Mutating a nanobody against a PIN domain nuclease

The target is a PIN domain nuclease from Thermoproteota: MSYIDTSIIVAALDPQDPRFKKARALLEEEGDKVISEVVLAELASIVARREGITSSIASRLGLSREEALIAILLYILKRFNLRYKSIENTTRLPLIGKVYRPIATAVELAPWAKLRTLDLLHVAYVKLMKNGGEPIRKLVTADSDFKKARRLLKEEVCIDLHIITC

The starting nanobody, numbered sequentially along its chain, is: QVQLQESGGGLVQPGGSLRLSCAASGRITGSFARSWFRQAPGKEREFVATAFLGFGITFYADSVQGRFTVSRDNAKNTVYLQMNSLKPEDTAVYYCAILDLDNLINPELYWGQGTQVTVSS

A model of the two together, with the target as the first chain:
Amino acid sequence: MSYIDTSIIVAALDPQDPRFKKARALLEEEGDKVISEVVLAELASIVARREGITSSIASRLGLSREEALIAILLYILKRFNLRYKSIENTTRLPLIGKVYRPIATAVELAPWAKLRTLDLLHVAYVKLMKNGGEPIRKLVTADSDFKKARRLLKEEVCIDLHIITC
Amino acid sequence: QVQLQESGGGLVQPGGSLRLSCAASGRITGSFARSWFRQAPGKEREFVATAFLGFGITFYADSVQGRFTVSRDNAKNTVYLQMNSLKPEDTAVYYCAILDLDNLINPELYWGQGTQVTVSS
Repeated sequence: MSYIDTSIIVAALDPQDPRFKKARALLEEEGDKVISEVVLAELASIVARREGITSSIASRLGLSREEALIAILLYILKRFNLRYKSIENTTRLPLIGKVYRPIATAVELAPWAKLRTLDLLHVAYVKLMKNGGEPIRKLVTADSDFKKARRLLKEEVCIDLHIITC
Repeated sequence: QVQLQESGGGLVQPGGSLRLSCAASGRITGSFARSWFRQAPGKEREFVATAFLGFGITFYADSVQGRFTVSRDNAKNTVYLQMNSLKPEDTAVYYCAILDLDNLINPELYWGQGTQVTVSS
């Protein structure tokens, strides 16, 4: 099973992306694939920020902008057979208190992986999903910044990192 | 290239029924929705119904909710619009459309030629 980073999905939906062919082939040929809440949020943000896409689809299909955005997200999940998984619990951090568990896990990982916030959250979700019994073997990304996390992923999460490049 | 062919239009009395068909042919990779639109003379084209492929989800315009039903025959790659309890205000040219999101940056929308529905005494 592979955890799919947002960058792969975006590349697979844009024929002008230099990684399009590799990303599309990977998503169509890869077996069991999982995504998290952060992937869903990133996809929603990227689609909504692409000027005119959501509003054009809403107008053409007679939907609200919200309905069109949700429908686009559902299409992406179905098109690439992506299984969505959420984390529904909290934990306590010393002195801070009750924190949503993926955020707390990201805080604990932050000193060991110099990643941007959203990339750090991807690692946190993979760790939690694997510890929760998901048979995740690798994280797949088109973002070379994840190289910084390769050792952390291998040693602390026991998964491989697969980076798609041009 | 996707091609769409509507059929089943005609003249019907108020309260009557018609069934429209939309057959699709050609490559439909990444197709997202099959939709019905209509355009009355002097009016803008308006949404009637959309079936989202692979999700079992259908949306209807408020003006047709409860009277119109979308169904599918996947083997024939055909979508149907069953129109019941027809009213004179349903008089329009009905268009089938497919939205293909295989290219998210520039999604492709394909239209049929349209079929005339006239509801009149």

All structures and outcomes here are model predictions, and none has been measured in an experiment.

The first mutant combines I57R in the binder's CDR2 with N103I in CDR3, and the modeled complex suggests that binding barely changes. Neither it nor the parent, our best design so far, settles into a reliable position on the target, so there are no contacts to compare. The starting sequence remains the parent.

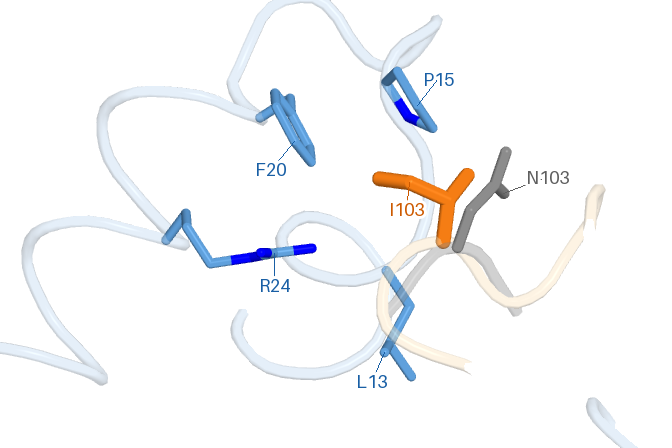
N103I near target L13, P15, F20 and R24, with the old side chain in gray, the new one in orange and the target's residues in blue. Only one of the repeated predictions is pictured each time, with dashes for its possible hydrogen bonds; the text counts only contacts that most of the models share.

Think of F59Y in CDR2 with N103L in CDR3 as roughly neutral for predicted binding. This mutant does find a defined pose, with binder Y59 against target L63 and E67, and binder L103 against target P15. Those contacts bring no clear advantage, and the parent stays.

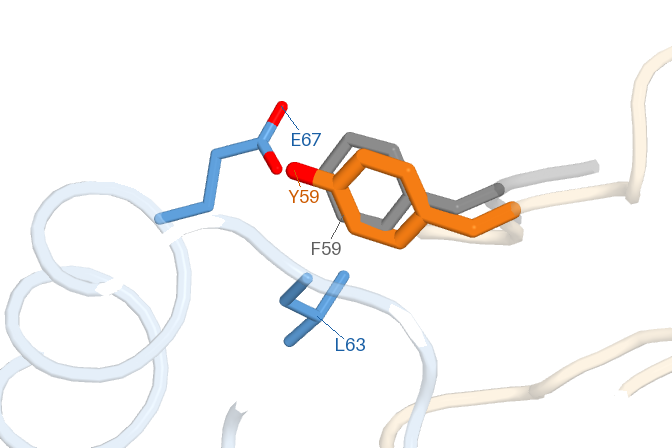
F59Y beside target L63 and E67.

Predicted affinity following S35E in CDR1 and T50D in CDR2 turns out lower. Both mutations replace a small hydroxyl side chain with an acid, which is costly to bury. That may be the trouble, but neither mutant nor parent has a trustworthy pose to confirm it.

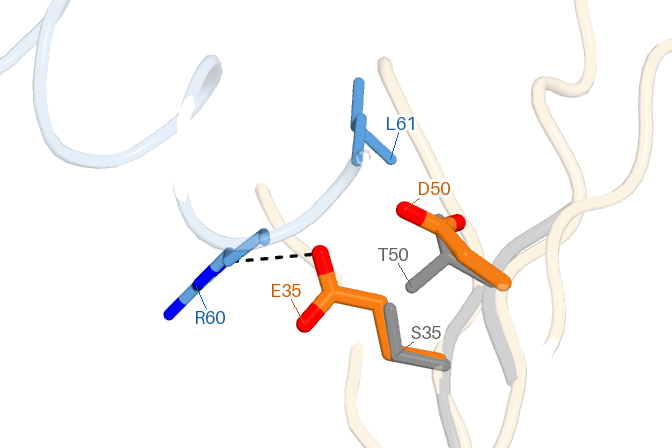
S35E and T50D near target R60 and L61, with the old binder laid onto the new pose.

With F52Y in CDR2 and L109Q in CDR3, the binder is expected to hold the target about as firmly as before. One mutation adds a hydroxyl to a ring, and the other trades a hydrocarbon for an amide. The placement stays uncertain, and neither is kept.

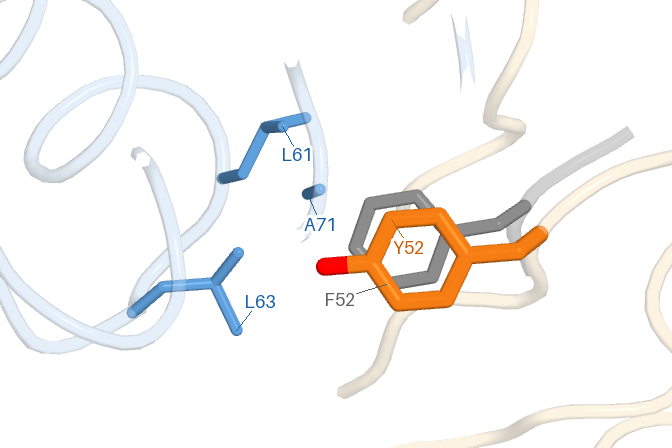
F52Y near target L61, L63 and A71.

Modeling suggests that G54N in CDR2 with D102K in CDR3 leaves binding much as it is. Glycine gains a polar side chain and a negative charge turns positive, yet there is still no dependable pose from which to read contacts.

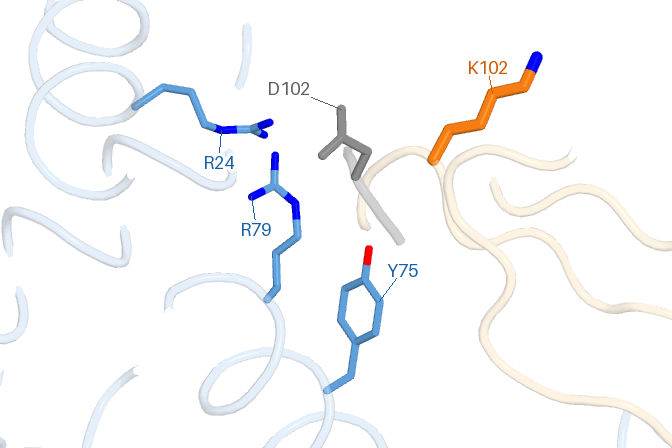
D102K near target R24, Y75 and R79.

Think of F52N and F55L, both in CDR2, as a predicted downgrade. The loop gives up two aromatic rings, and perhaps with them useful hydrophobic surface. Since both complexes are poorly defined, this is only an inference, and the parent is unchanged.

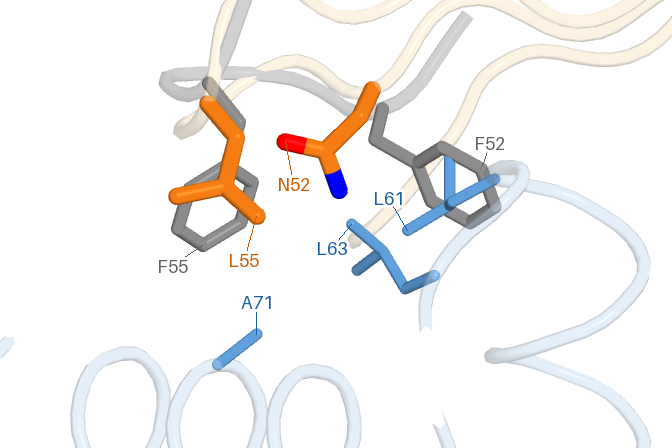
F55L and F52N near target L61, L63 and A71, with the old binder laid onto the new pose.

Computed affinity following D102P in CDR3 turns out far higher. The previously unsettled binder now has a defined pose, in which the backbone of its P102 accepts a hydrogen bond from target R24. Proline restricts backbone rotation and may hold CDR3 in a shape that fits. Removing the acid seems insufficient by itself, since the mutant carrying lysine here gained nothing. The D102P mutant becomes the parent.

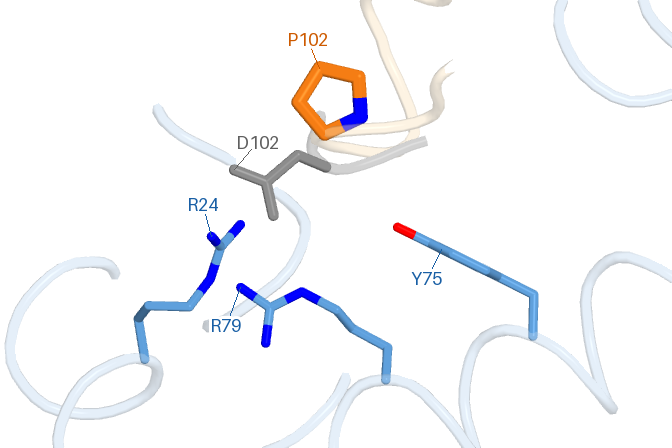
D102P with target R24, Y75 and R79.

With L53G in CDR2, the binder is predicted to grip about as firmly as the parent. Binder L53 rests on target Y75 and K78, whereas glycine makes no lasting contact. That packing appears dispensable, a reminder that touching the target does not always mean contributing much. The parent keeps its leucine.

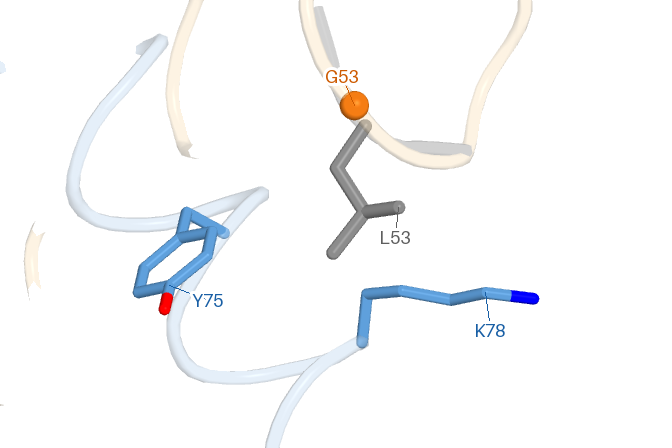
L53G beside target Y75 and K78.

The model suggests that F32R in CDR1 with P107I in CDR3 loosens binding greatly. In the parent, binder F32 sits among target I57, A71, I72 and Y75, and binder P107 touches target I53. The mutant loses its defined pose altogether. A charged arginine is a poor match for so hydrophobic a patch, although losing the rigid proline may also matter.

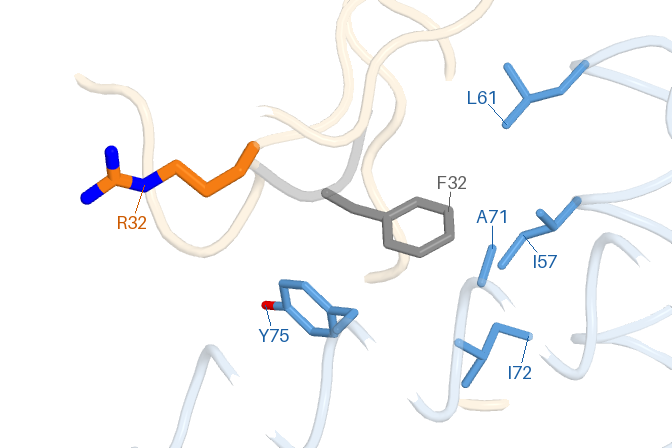
F32R with target I57, L61, A71, I72 and Y75, the mutant laid onto the parent's pose.

Think of F32L in CDR1 with N103A in CDR3 as a large predicted downgrade. The binder's F32 leaves the same patch, its N103 no longer lies against target P15, and again no reliable pose survives. Leucine is hydrophobic, so the patch may need the size and flat face of a ring as well. Both F32 mutants carry a second mutation, however, so neither isolates its role.

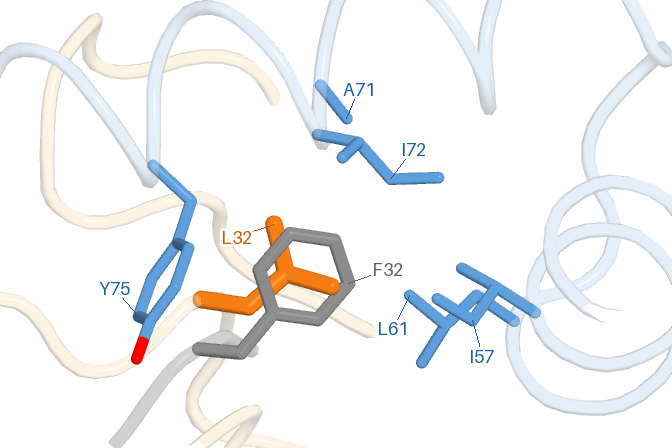
F32L among target I57, L61, A71, I72 and Y75.

Predicted affinity following G54L in CDR2 and N103D in CDR3 turns out higher. Binder G54 only grazes target K78, while leucine packs against both K78 and Y75, as binder L53 lets go of Y75. Binder D103 keeps asparagine's contact with target P15 and adds L13. Elsewhere, binder F32 and A33 close onto target L61, and binder T50 hydrogen bonds to its backbone. The interface seems to seat more snugly, though we cannot divide the credit. Both mutations enter the parent.

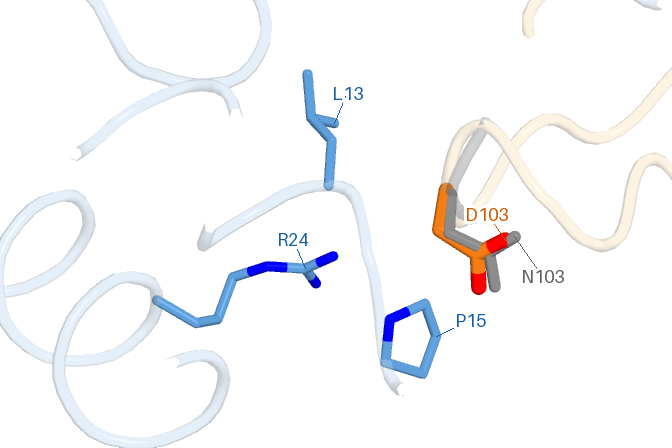
N103D with target L13, P15 and R24.

With L101Y and P107L, both in CDR3, the binder is expected to hold the target far less firmly. Binder L101 packs against target I57 and Y75. Tyrosine keeps I57 and the backbone hydrogen bond to Y75, but trades the packing on Y75 for I53 and I72. Binder residue 107 shifts from target I53 to I57, and binder I105 loses target D14. Extra bulk and a lost proline may distort the loop despite the new contacts.

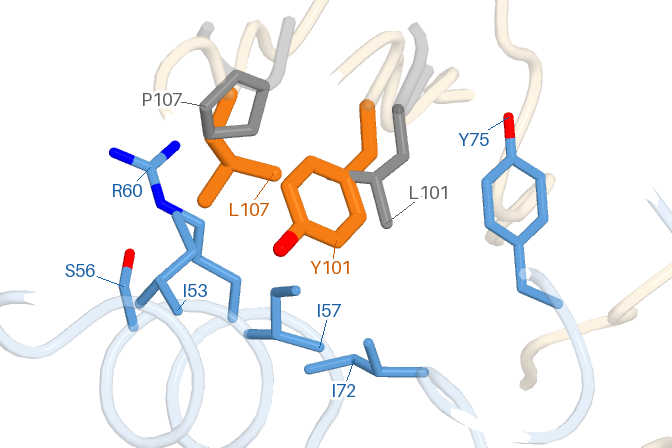
L101Y and P107L with target I53, S56, I57, R60, I72 and Y75.

The modeled complex suggests that D103I in CDR3 loosens binding. Isoleucine still touches target P15 but loses L13. The neighbors suffer too: binder L104 loses its backbone hydrogen bond with target L13 and its packing on R50, and binder I105 leaves target D14. This single mutation suggests that aspartate supports the local loop shape better than a branched hydrophobic residue does, so D103 stays.

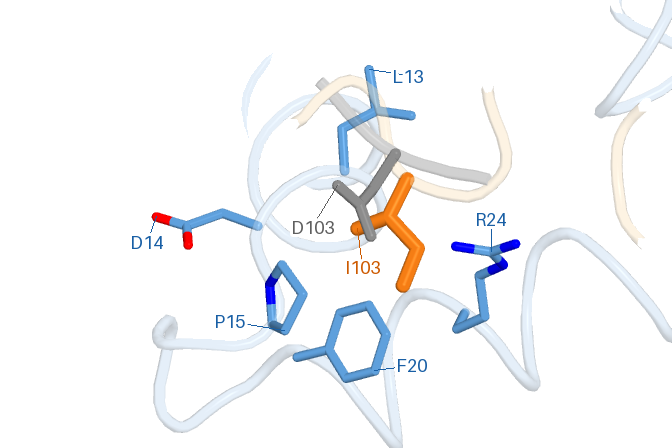
D103I with target L13, D14, P15, F20 and R24.

Think of G30D in CDR1 with D100L in CDR3 as a predicted upgrade. Binder D30 keeps glycine's backbone hydrogen bond to target Y75 and adds a salt bridge with target R79. Binder residue 100 makes no consistent contact as either aspartate or leucine. The new charge pair is the visible explanation, but L100 could be helping indirectly through the loop. Both are carried forward.

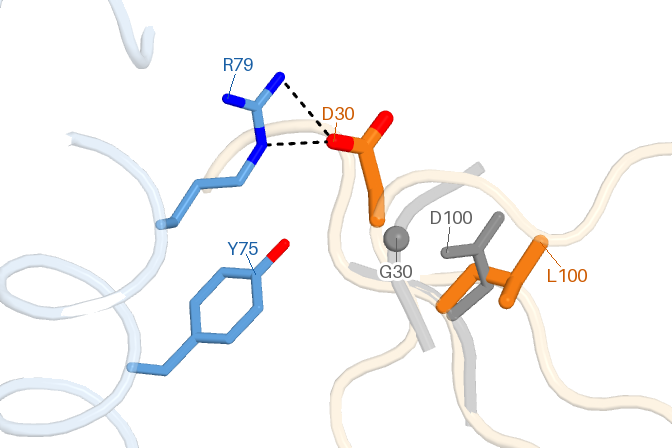
G30D and D100L with target Y75 and R79.

Computed affinity following F55Y in CDR2 and L99K in CDR3 turns out far lower. In the parent, binder F55 lies against target A71, L74, Y75 and K78, and binder L99 against target I57 and L61. The mutant has no dependable pose. Both mutations bring polar groups to largely hydrophobic contacts. Burying lysine's charge is probably the greater cost, though they are not tested separately.

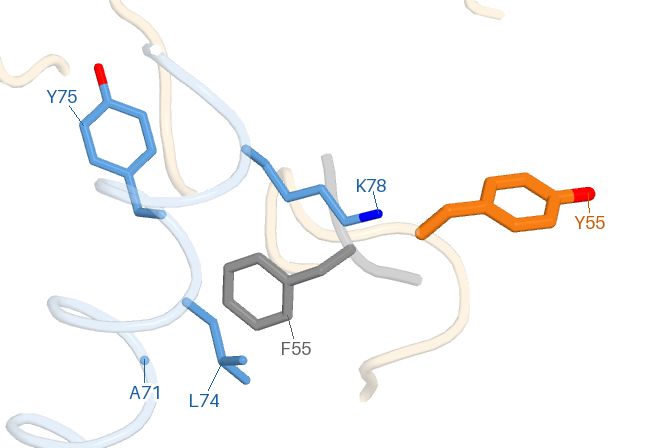
F55Y with target A71, L74, Y75 and K78, the mutant laid onto the parent's pose.

With L109I in CDR3, the binder is predicted to hold on about as firmly. Leucine packs against target R60, which isoleucine only brushes. Binder D30 gains a salt bridge with target R24 and binder L101 reaches target I72, while binder L99 and I105 lose target I57 and D14, respectively. These shifts apparently balance out, and the parent stays.

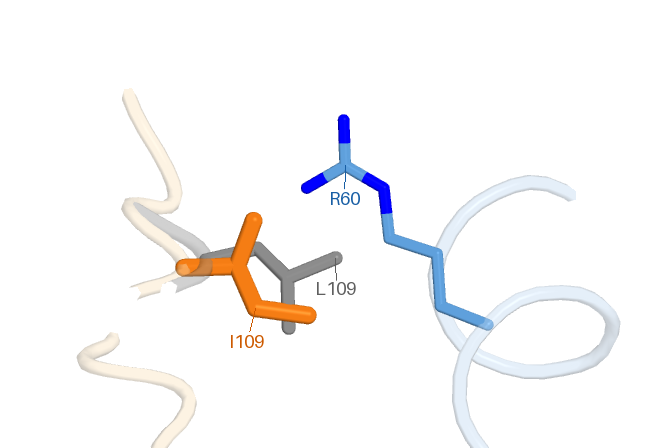
L109I beside target R60.

The model suggests that F52L with F59Y, both in CDR2, loosens binding greatly. Binder F52 spans target L61, L63 and A71, but leucine reaches only A71. Binder Y59 keeps the contacts with target L63 and E67. Binder F37, L54 and F55 lose target L61, R79 and A71, respectively, and gains by binder D30 at target R24 and binder L101 at target I72 do not compensate. The missing ring at 52 is the likelier cause, though it is not isolated.

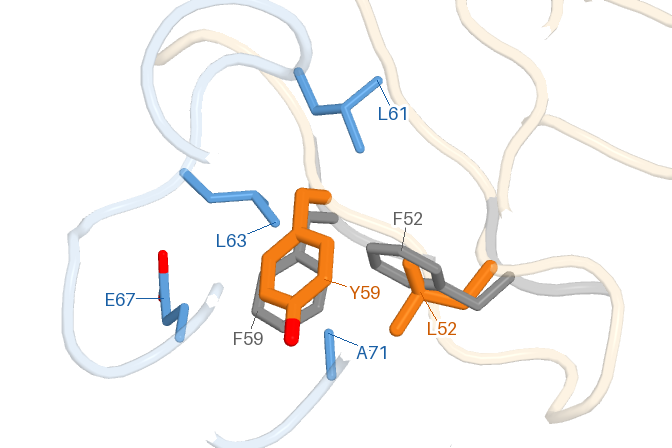
F52L and F59Y with target L61, L63, E67 and A71.

Think of F59W in CDR2 with L104R in CDR3 as a large predicted downgrade. Binder W59 still meets target L63 and E67. Binder L104 packs against target L13 and R50 and shares a backbone hydrogen bond with L13, whereas arginine touches only target P15. Binder T50 also loses both its hydrogen bond and its packing with target L61, and binder F52 loses target L63. Repulsion from target R50 may displace the arginine, and the larger tryptophan may disturb CDR2.

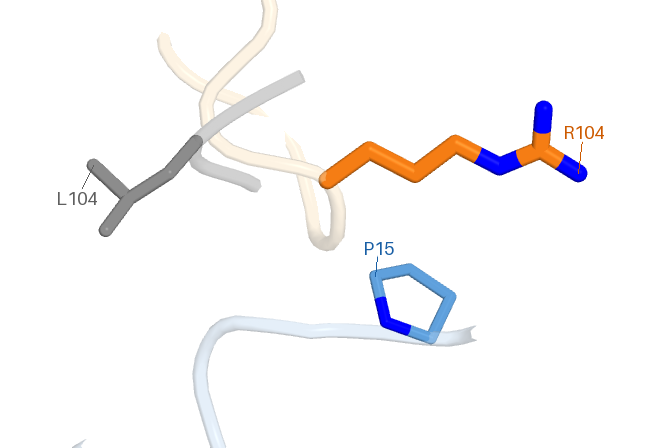
L104R beside target P15, with the old binder laid onto the new pose.

The best design overall carries G30D, G54L, D100L, D102P and N103D. It has a well-defined modeled interface and is predicted to bind far better than the start.

Its sequence is: QVQLQESGGGLVQPGGSLRLSCAASGRITDSFARSWFRQAPGKEREFVATAFLLFGITFYADSVQGRFTVSRDNAKNTVYLQMNSLKPEDTAVYYCAILLLPDLINPELYWGQGTQVTVSS

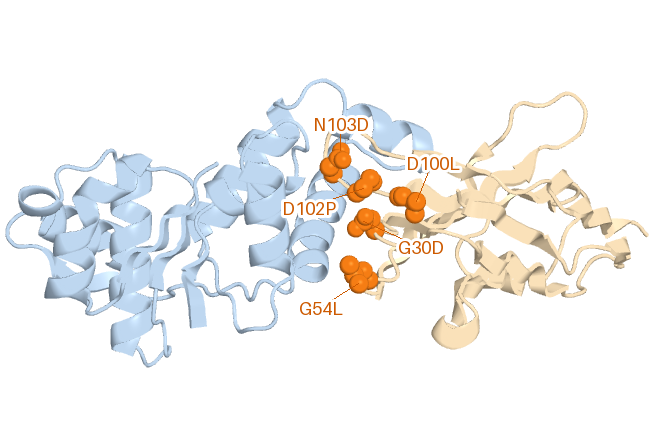
The whole final complex, with the target in pale blue, the binder in pale orange and the side chains that differ from the start as orange spheres.

The predictions favor a binder that covers the target's helical surface at I57, L61, A71, I72 and Y75, along with nearby L63, using hydrophobic side chains. In this nanobody that means phenylalanine at 32, 52 and 55 and leucine at 54, 99 and 101. Binder T50 hydrogen bonds to the backbone of target L61, and framework residues F37 and F47 pack against that same leucine.

Around this core, the predictions favor a suitably shaped CDR3 and a matched charge. Proline at binder position 102, bonded through its backbone to target R24, is the clearest single gain. Binder D103, L104 and I105 cover the target's L13 to P15 stretch, binder P107 meets target I53, and binder D30 pairs with target R79. Binder positions 53 and 109 tolerate the changes tried.

The models disfavor isoleucine in place of binder D103. With less certainty, because the mutations come in pairs, they also disfavor shrinking the rings at binder positions 32 and 52, placing positive charges at 32, 99 or 104, and enlarging L101 while replacing P107.